User: The target is a START domain-containing protein from Verrucomicrobiota.

Target sequence: MQQRILHGLMSILLAGCPTAFAAEESISSDDYWKLSAQEKNVVIYSRPRPGSPLKEFKAVGPIDAPPGAVCAVIDDFQNYPKFMPYTTECRLIKRDGDSIVGYQRLSPKVCADRDYTLRVWKKSWPSADGLVFMSHWSPANELGPPEKKGVVRVKLCEGKWLLEPDGATKTRATYSIYTDSGGFIPSFIANRISLTGITKLFAAVRKQVKDPRYAVSMPGGPGGIGIPANRGNRLEADTTNEKSKKPE

Starting minibinder: PDNSPEGIAERARMKAIFRRILAASREMYREDRADGARDPDANEEDFATDREFDRQLGAYAPEIERM

Backbone model:
């Protein structure tokens, strides 16, 4: 079992009979995504990257809150050490218009601490069912603190959150990550850490978003990266099909 | 392998690091299994994947000692 938190309702998800569900996702064109795990309304796919024993992961699951509230949780960098898995430090380095630069340090149970600095871009656009929000990031270690002894600097960390309305009160959340945690970790252990981390990430966001501070009508969510929940009005003015497509 | 005192010491450090990683990975596996065993909705696929990971850990342990 991938892991793990097979808590309760995850096994009730009919990922379908194994054949039908896995086959559909595994043969997704161009992406070659393979079903890797499924628990409690989170379906996790992986695909290999050429020349790497490490896999890219994509996870899809519902969150019982509107997309703006979920976005506010994801933007709440200052509070990550209180609710995000393994996070011991998380802070804003600077803001650059539509992007921010943030530093994060992790203390995973399996291996030495990791740290990294990321640049995070944010977009939103309208859809038939409400605003869609997207965050994506890439490495920006040159903008962060220097490497520290005993902490492995992560050099590859690319990912995305896509938050789509699912009715008036819910979100269909998609999380993608391609990362090399570095250090002396066999790839099969690194891949299992990623699956466990994704599961814990969805659980953490689902729990945190229940705090009233993240309600969609509240501007600027507590400790966020400066993108308030009500910024949809500004972002609506920037909706073009070409610019609103998912980044890679 | 480097059989100087420096090479022997470096191999010992590397083995110690990998042993800690292996021990922590086994603990993660045990915690995941314990959570799953308490879940009345756990299914066979969930436990099959855990057995595969445990097998991979077991196969890796002798490689650490051959370093």
């Amino acid at each position: 079992m991938q892991q793990r938190i097979l808590h309760g309702l995850m096994s009730i998800l009919l990922a379908g009979c194994p054949t039908a569900f896995a086959a559909e996702e595994s043969i997704s064109s161009d992406d070659y995504w393979k079903l890797s795990a499924q628990e409690k309304n989170v379906v996790i796919y992986s695909r290999p990257r050429p020349g790497s024993p490490l896999k890219e992961f994509k996870a899809v699951g519902p969150i019982d809150a509107p997309p703006g509230a979920v976005c506010a949780v994801i933007d709440d960098f200052q509070n990550y050490p209180k609710f995000m898995p393994y996070t011991t430090e998380c802070r804003l380095i600077k803001r650059d218009g539509d992007s921010i630069v943030g530093y994060q340090r992790l203390s995973p149970k399996v291996c030495a601490d990791r740290d990294y600095t990321l640049r995070v871009w944010k977009k939103s656009w309208p859809s038939a069912d409400g605003l869609v929000f997207m965050s994506h990031w890439s490495p920006a270690n040159e903008l962060g603190p220097p490497e520290k002894k005993g902490v492995v600097r992560v050099k590859l960390c690319e990912g995305k959150w896509l938050l789509e309305p699912d009715g008036a009160t819910k979100t269909r959340a998609t999380y993608s990550i391609y990362t090399d945690s570095g250090g002396f970790i066999p790839s099969f252990i690194a891949n299992r850490i990623s699956l466990t981390g994704i599961t814990k990430l969805f659980a953490a966001v689902r729990k945190q978003v229940k705090d009233p501070r993240y309600a969609v009508s509240m501007p600027g969510g507590p400790g966020g990266i400066g993108i308030p929940a009500n910024r949809g009005n500004r972002l609506e003015a920037d909706t073009t099909n070409e610019k609103s497509k998912k980044p890679e | 392998p480097d059989n100087s005192p420096e090479g022997i010491a470096e191999r010992a450090r590397m083995k110690a690091i990998f042993r800690r990683i292996l021990a922590a990975s086994r603990e993660m596996y045990r915690e995941d299994r314990a959570d799953g065993a308490r879940d009345p909705d756990a299914n066979e696929e969930d436990f099959a994947t855990d057995r595969e990971f445990d097998r991979q850990l077991g196969a890796y342990a002798p490689e650490i000692e051959r370093m």

Model: All complexes here are modelled, and the binding outcomes are predictions drawn from them, not measurements.

User: D35N, D41I, F47W and D50W together in the binder: good idea or bad idea for binding?

Model: Bad idea; predicted binding drops. Of the four original residues, only D50 has a steady contact, a salt bridge with target R192. Tryptophan cannot supply that charge, but the variant has no reliable placement, and no single swap can be blamed.

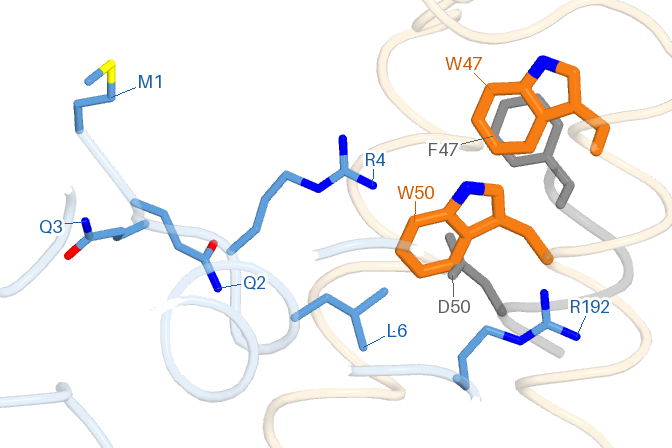
D50W and F47W with target R192 and N-terminal residues, showing old side chains in gray, new ones in orange and target residues in blue. Throughout, dashed lines are the polar contacts of just the one model drawn; only those that persist from model to model count as bonds in the text.

User: Is the S25Y variant a stronger binder than the parent, our best design so far, or a weaker one?

Model: A weaker one, by prediction. Binder S25 grazes target V110 and I189, and the tyrosine variant cannot be placed with confidence. There may be too little room for a ring.

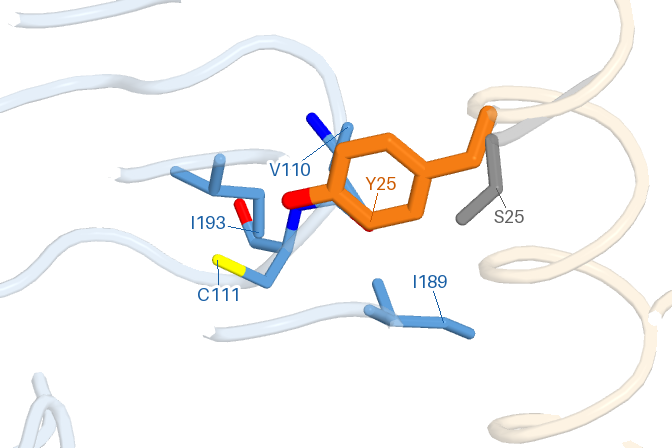
S25Y overlaid on the parent's pose, with target V110, C111, I189 and I193.

User: What consequence does S25R have for binding?

Model: Predicted binding becomes weaker. Again the model finds no convincing arrangement. A long, charged side chain probably suits target V110 and I189 less than a small serine does.

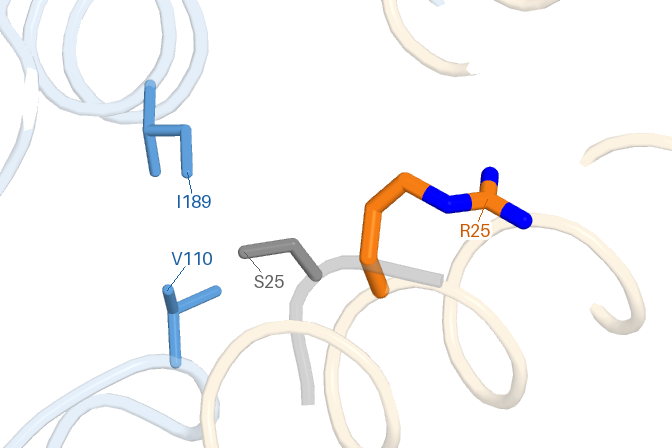
S25R overlaid on the parent's pose, with target V110 and I189.

User: What does A42I do to binding?

Model: It weakens predicted binding. A42 sits in the binder's loop without a lasting target contact, and the variant's placement is uncertain, so contacts don't explain the loss.

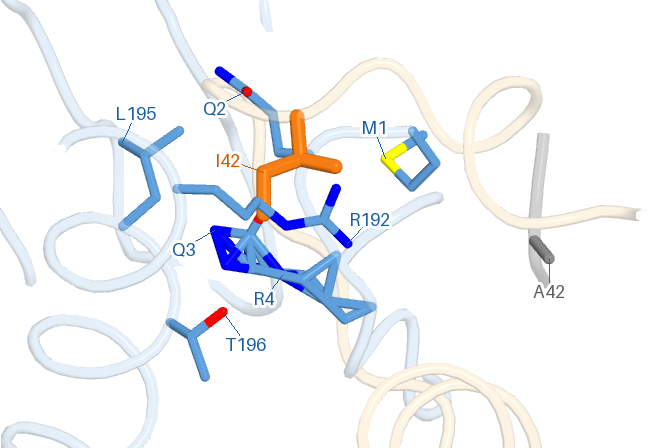
A42I overlaid on the parent's pose, with target residues including R192, L195 and T196.

User: E31Y with D46V: good idea or bad?

Model: Bad idea; computed affinity falls. Binder E31 forms a salt bridge with target K109, while binder D46 brushes target Q38. Both acids disappear, but with no dependable pose and two swaps at once, the cause stays open.

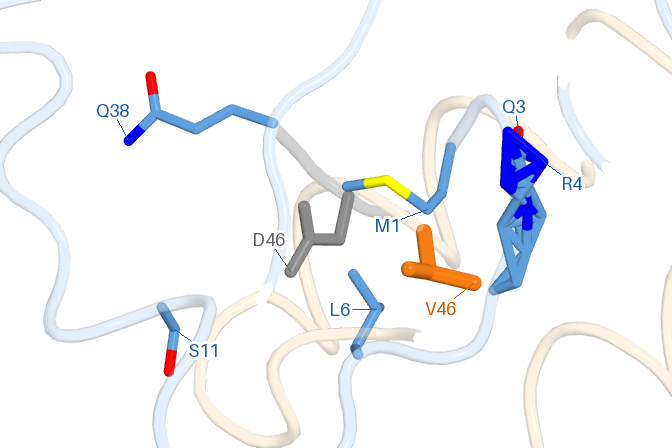
D46V overlaid on the parent's pose, with target Q38 and N-terminal residues.

User: Does G36H with N43S make a stronger binder or a weaker one?

Model: A far stronger one, in the prediction, and it becomes the parent. Neither original residue has a steady target contact. Now the binder shifts: H36, in its first helix, lightly touches target E39, K40 and R192, and S43, in its loop, grazes target Q38. The repositioning may matter more than these light contacts, though it also brings binder D46 near the like-charged target E39.

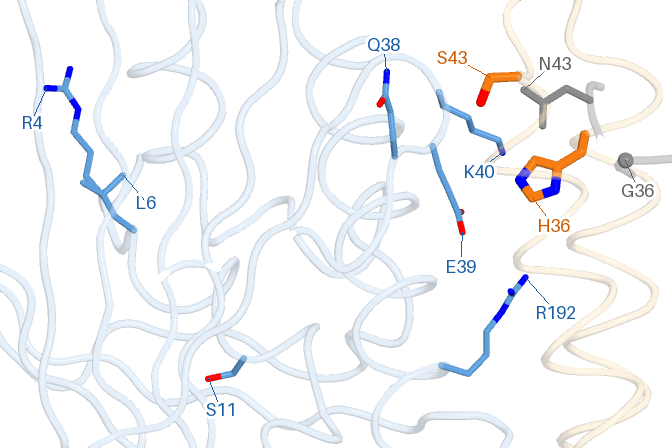
G36H and N43S, with target residues including Q38, E39, K40 and R192.

User: What consequence does S25I have?

Model: Modelled binding becomes weaker. Where serine only skims the surface, isoleucine rests against target I189 and I193. The binder moves, gaining contacts near the target's N-terminus, but its M28 leaves target V110 and its F53 leaves target I189. As with tyrosine and arginine, extra bulk here seems to disturb the fit.

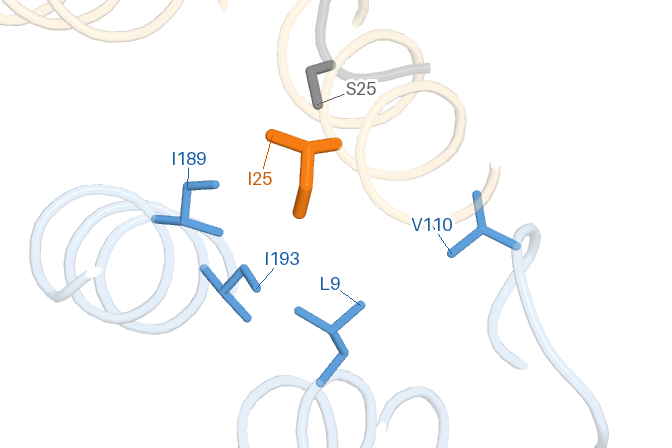
S25I, with target L9, V110, I189 and I193.

User: What does E31L do to binding?

Model: Nothing notable; predicted binding holds steady, and the parent stays. Leucine lies against target K109 in place of the salt bridge. The binder shifts, gaining contacts with target Q2, I5 and L6 while its M28 loses target V110. That salt bridge appears replaceable.

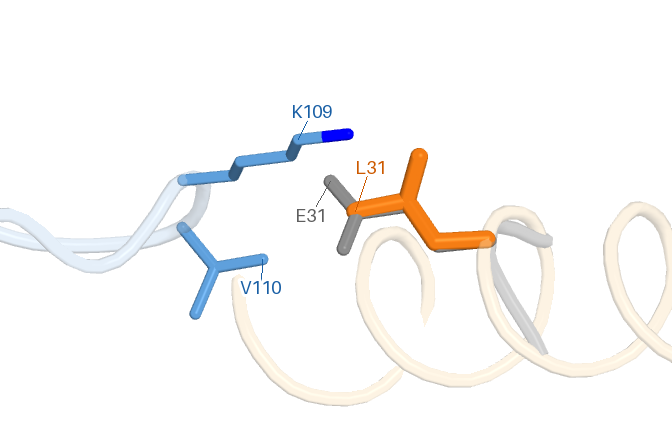
E31L with target K109 and V110, the parent overlaid on the new pose.

User: D46T: good idea or bad?

Model: Good idea; predicted affinity rises sharply, making this the parent. D46, in the binder's second helix, sits near the negative target E39. Neutral threonine instead nestles against target A37 and hydrogen-bonds to the backbone of target Q38. The binder's loop gains contacts with target Q38, E39 and N41, although the bridge to target K109 goes.

Relieving repulsion while adding a hydrogen bond probably helps. The earlier D46V also removes the charge, but lacks a hydroxyl and comes with another swap on a different parent.

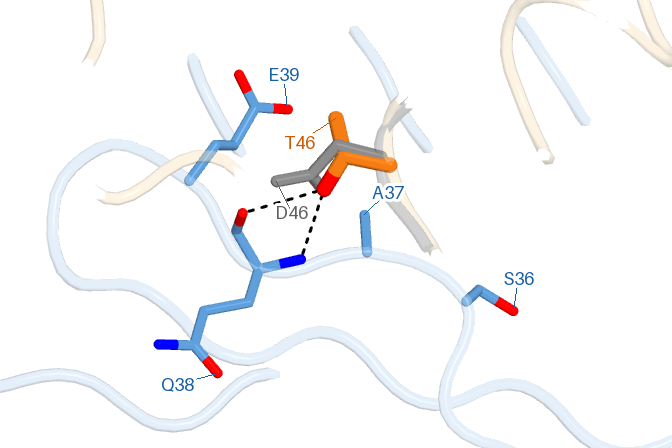
D46T with target S36, A37, Q38 and E39, the previous parent overlaid on the new pose.

User: Is M28A with H36R stronger or weaker than the parent?

Model: Weaker, as modelled. Binder M28 lies across target V110, R192, I193 and T196, whereas alanine only just reaches V110. Binder R36 still touches target E39, but loses histidine's hydrogen bond to it and puts positive charge near target R192. Binder D32 also loses its salt bridge to R192. Lost packing, repulsion or both could be responsible.

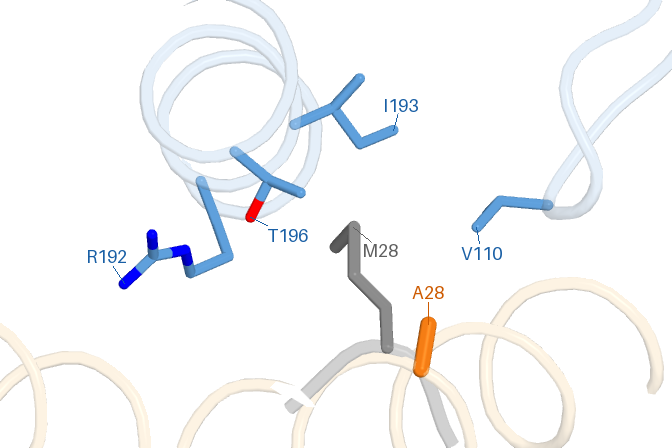
M28A, with target V110, R192, I193 and T196.

User: What consequence does D50F have?

Model: Predicted binding becomes much weaker. Phenylalanine leans on target R192 but cannot replace aspartate's salt bridge. The binder also loses the D32 bridge to that arginine, the H36 hydrogen bond to target E39 and the M28 contact with target V110. This suggests that D50 anchors a wider network.

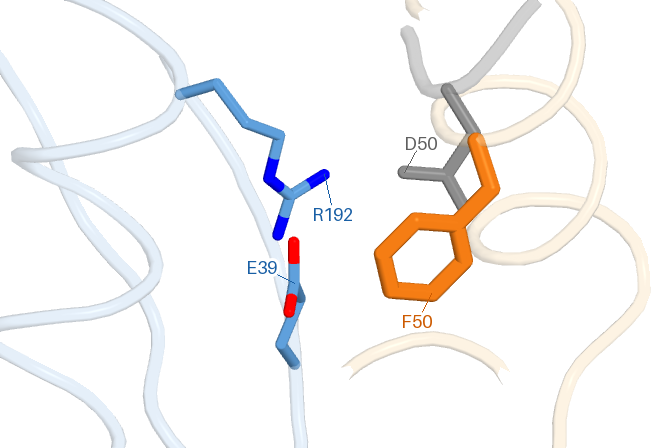
D50F, with target E39 and R192.

User: What do Q56E and Y60F do to binding?

Model: Nothing notable; computed binding stays about level, so neither is kept. Binder position 56 still meets target F188, and the ring at 60 still covers target P186, F188 and I189. Binder I17 adds a contact with target F184. Tyrosine's hydroxyl seems dispensable on this nonpolar patch.

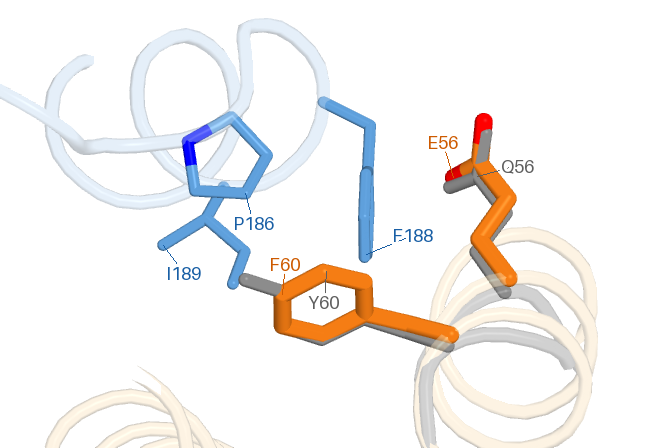
Q56E and Y60F, with target P186, F188 and I189.

User: M14L, F18S, Y29L and E45V in one trial: good idea or bad?

Model: Good idea; predicted affinity rises, and all four carry forward. Binder L14 keeps methionine's contact with target F184, while binder S18 gives up phenylalanine's. Binder L29 newly grazes target R192. Binder V45 meets both L35 and S36 on a target strand, where glutamate reaches only L35.

Elsewhere, the binder gains contacts with target P247 and I189, but loses hydrogen bonds to target Q38 and its M28 contact with target R192. Valine plausibly suits the nonpolar L35, though this trial isolates no swap.

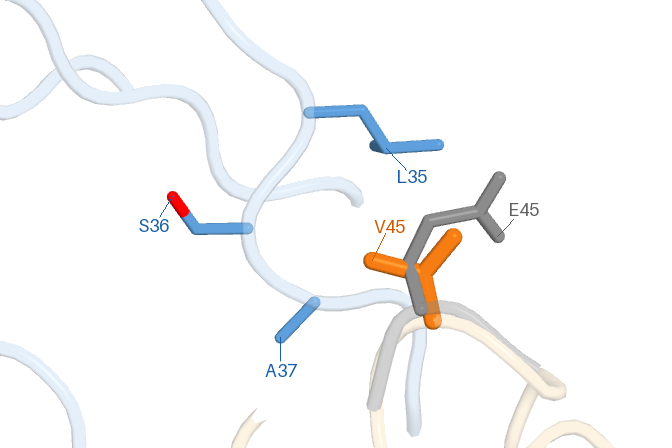
E45V, with target L35, S36 and A37.

User: Is R20M a stronger binder than the parent, or a weaker one?

Model: Neither; it is predicted to bind about equally, and the parent stays. Neither side chain holds a target contact. Binder I17 loses target P247 at little apparent cost.

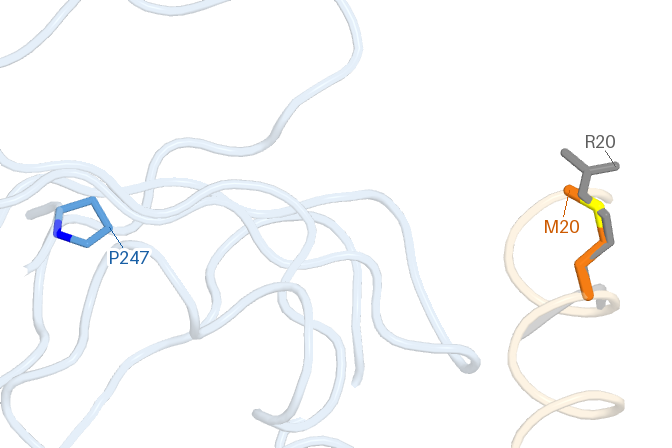
R20M, with target P247.

User: What consequence does D35A have?

Model: Essentially none for predicted binding, so it isn't kept. Binder D35 only brushes target K40, and alanine has no steady partner. Binder I17 again loses target P247, suggesting that both contacts are peripheral.

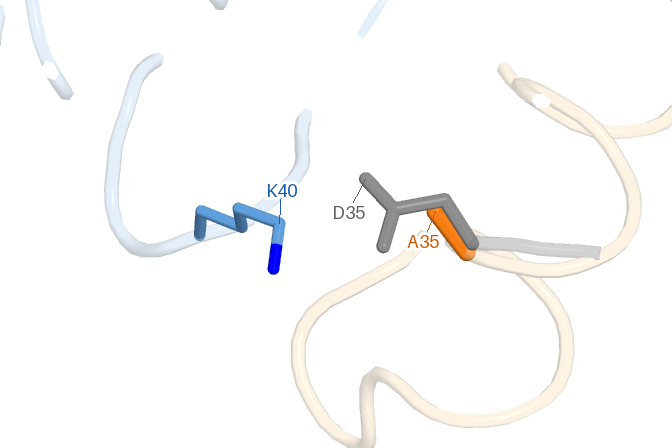
D35A, with target K40.

User: Which design is best overall?

Model: The one carrying M14L, F18S, Y29L, G36H, N43S, E45V and D46T. It is predicted to bind far better than the start, with a confidently modelled interface.

Its sequence: PDNSPEGIAERARLKAISRRILAASREMLREDRADHARDPDASEVTFATDREFDRQLGAYAPEIERM

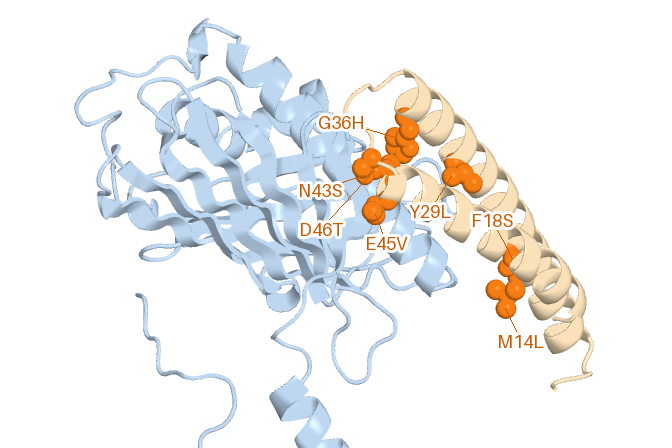
The whole final complex, with the target pale blue, the binder pale orange and side chains that differ from the start as orange spheres.

User: What does this target want from a binder?

Model: The predictions favor nonpolar cover for the target's F184 to I189 stretch, supplied by binder L14, I21, F53, L57 and an aromatic ring at 60. Binder M28 extends that cover to target V110, I193 and T196.

They also favor acids around target R192: binder D50 above all, joined by D32. Along the target's L35 to N41 stretch, they favor a compact nonpolar residue at binder 45 and hydrogen-bonding partners such as binder H36, S43 and T46, with the clearest evidence for neutral T46.

Binder positions 20, 31 and 35 look more tolerant. The predictions argue against bulk at binder 25, isoleucine at 42, an acid at 46, shrinking M28 while putting arginine at 36, and especially giving up the D50 salt bridge.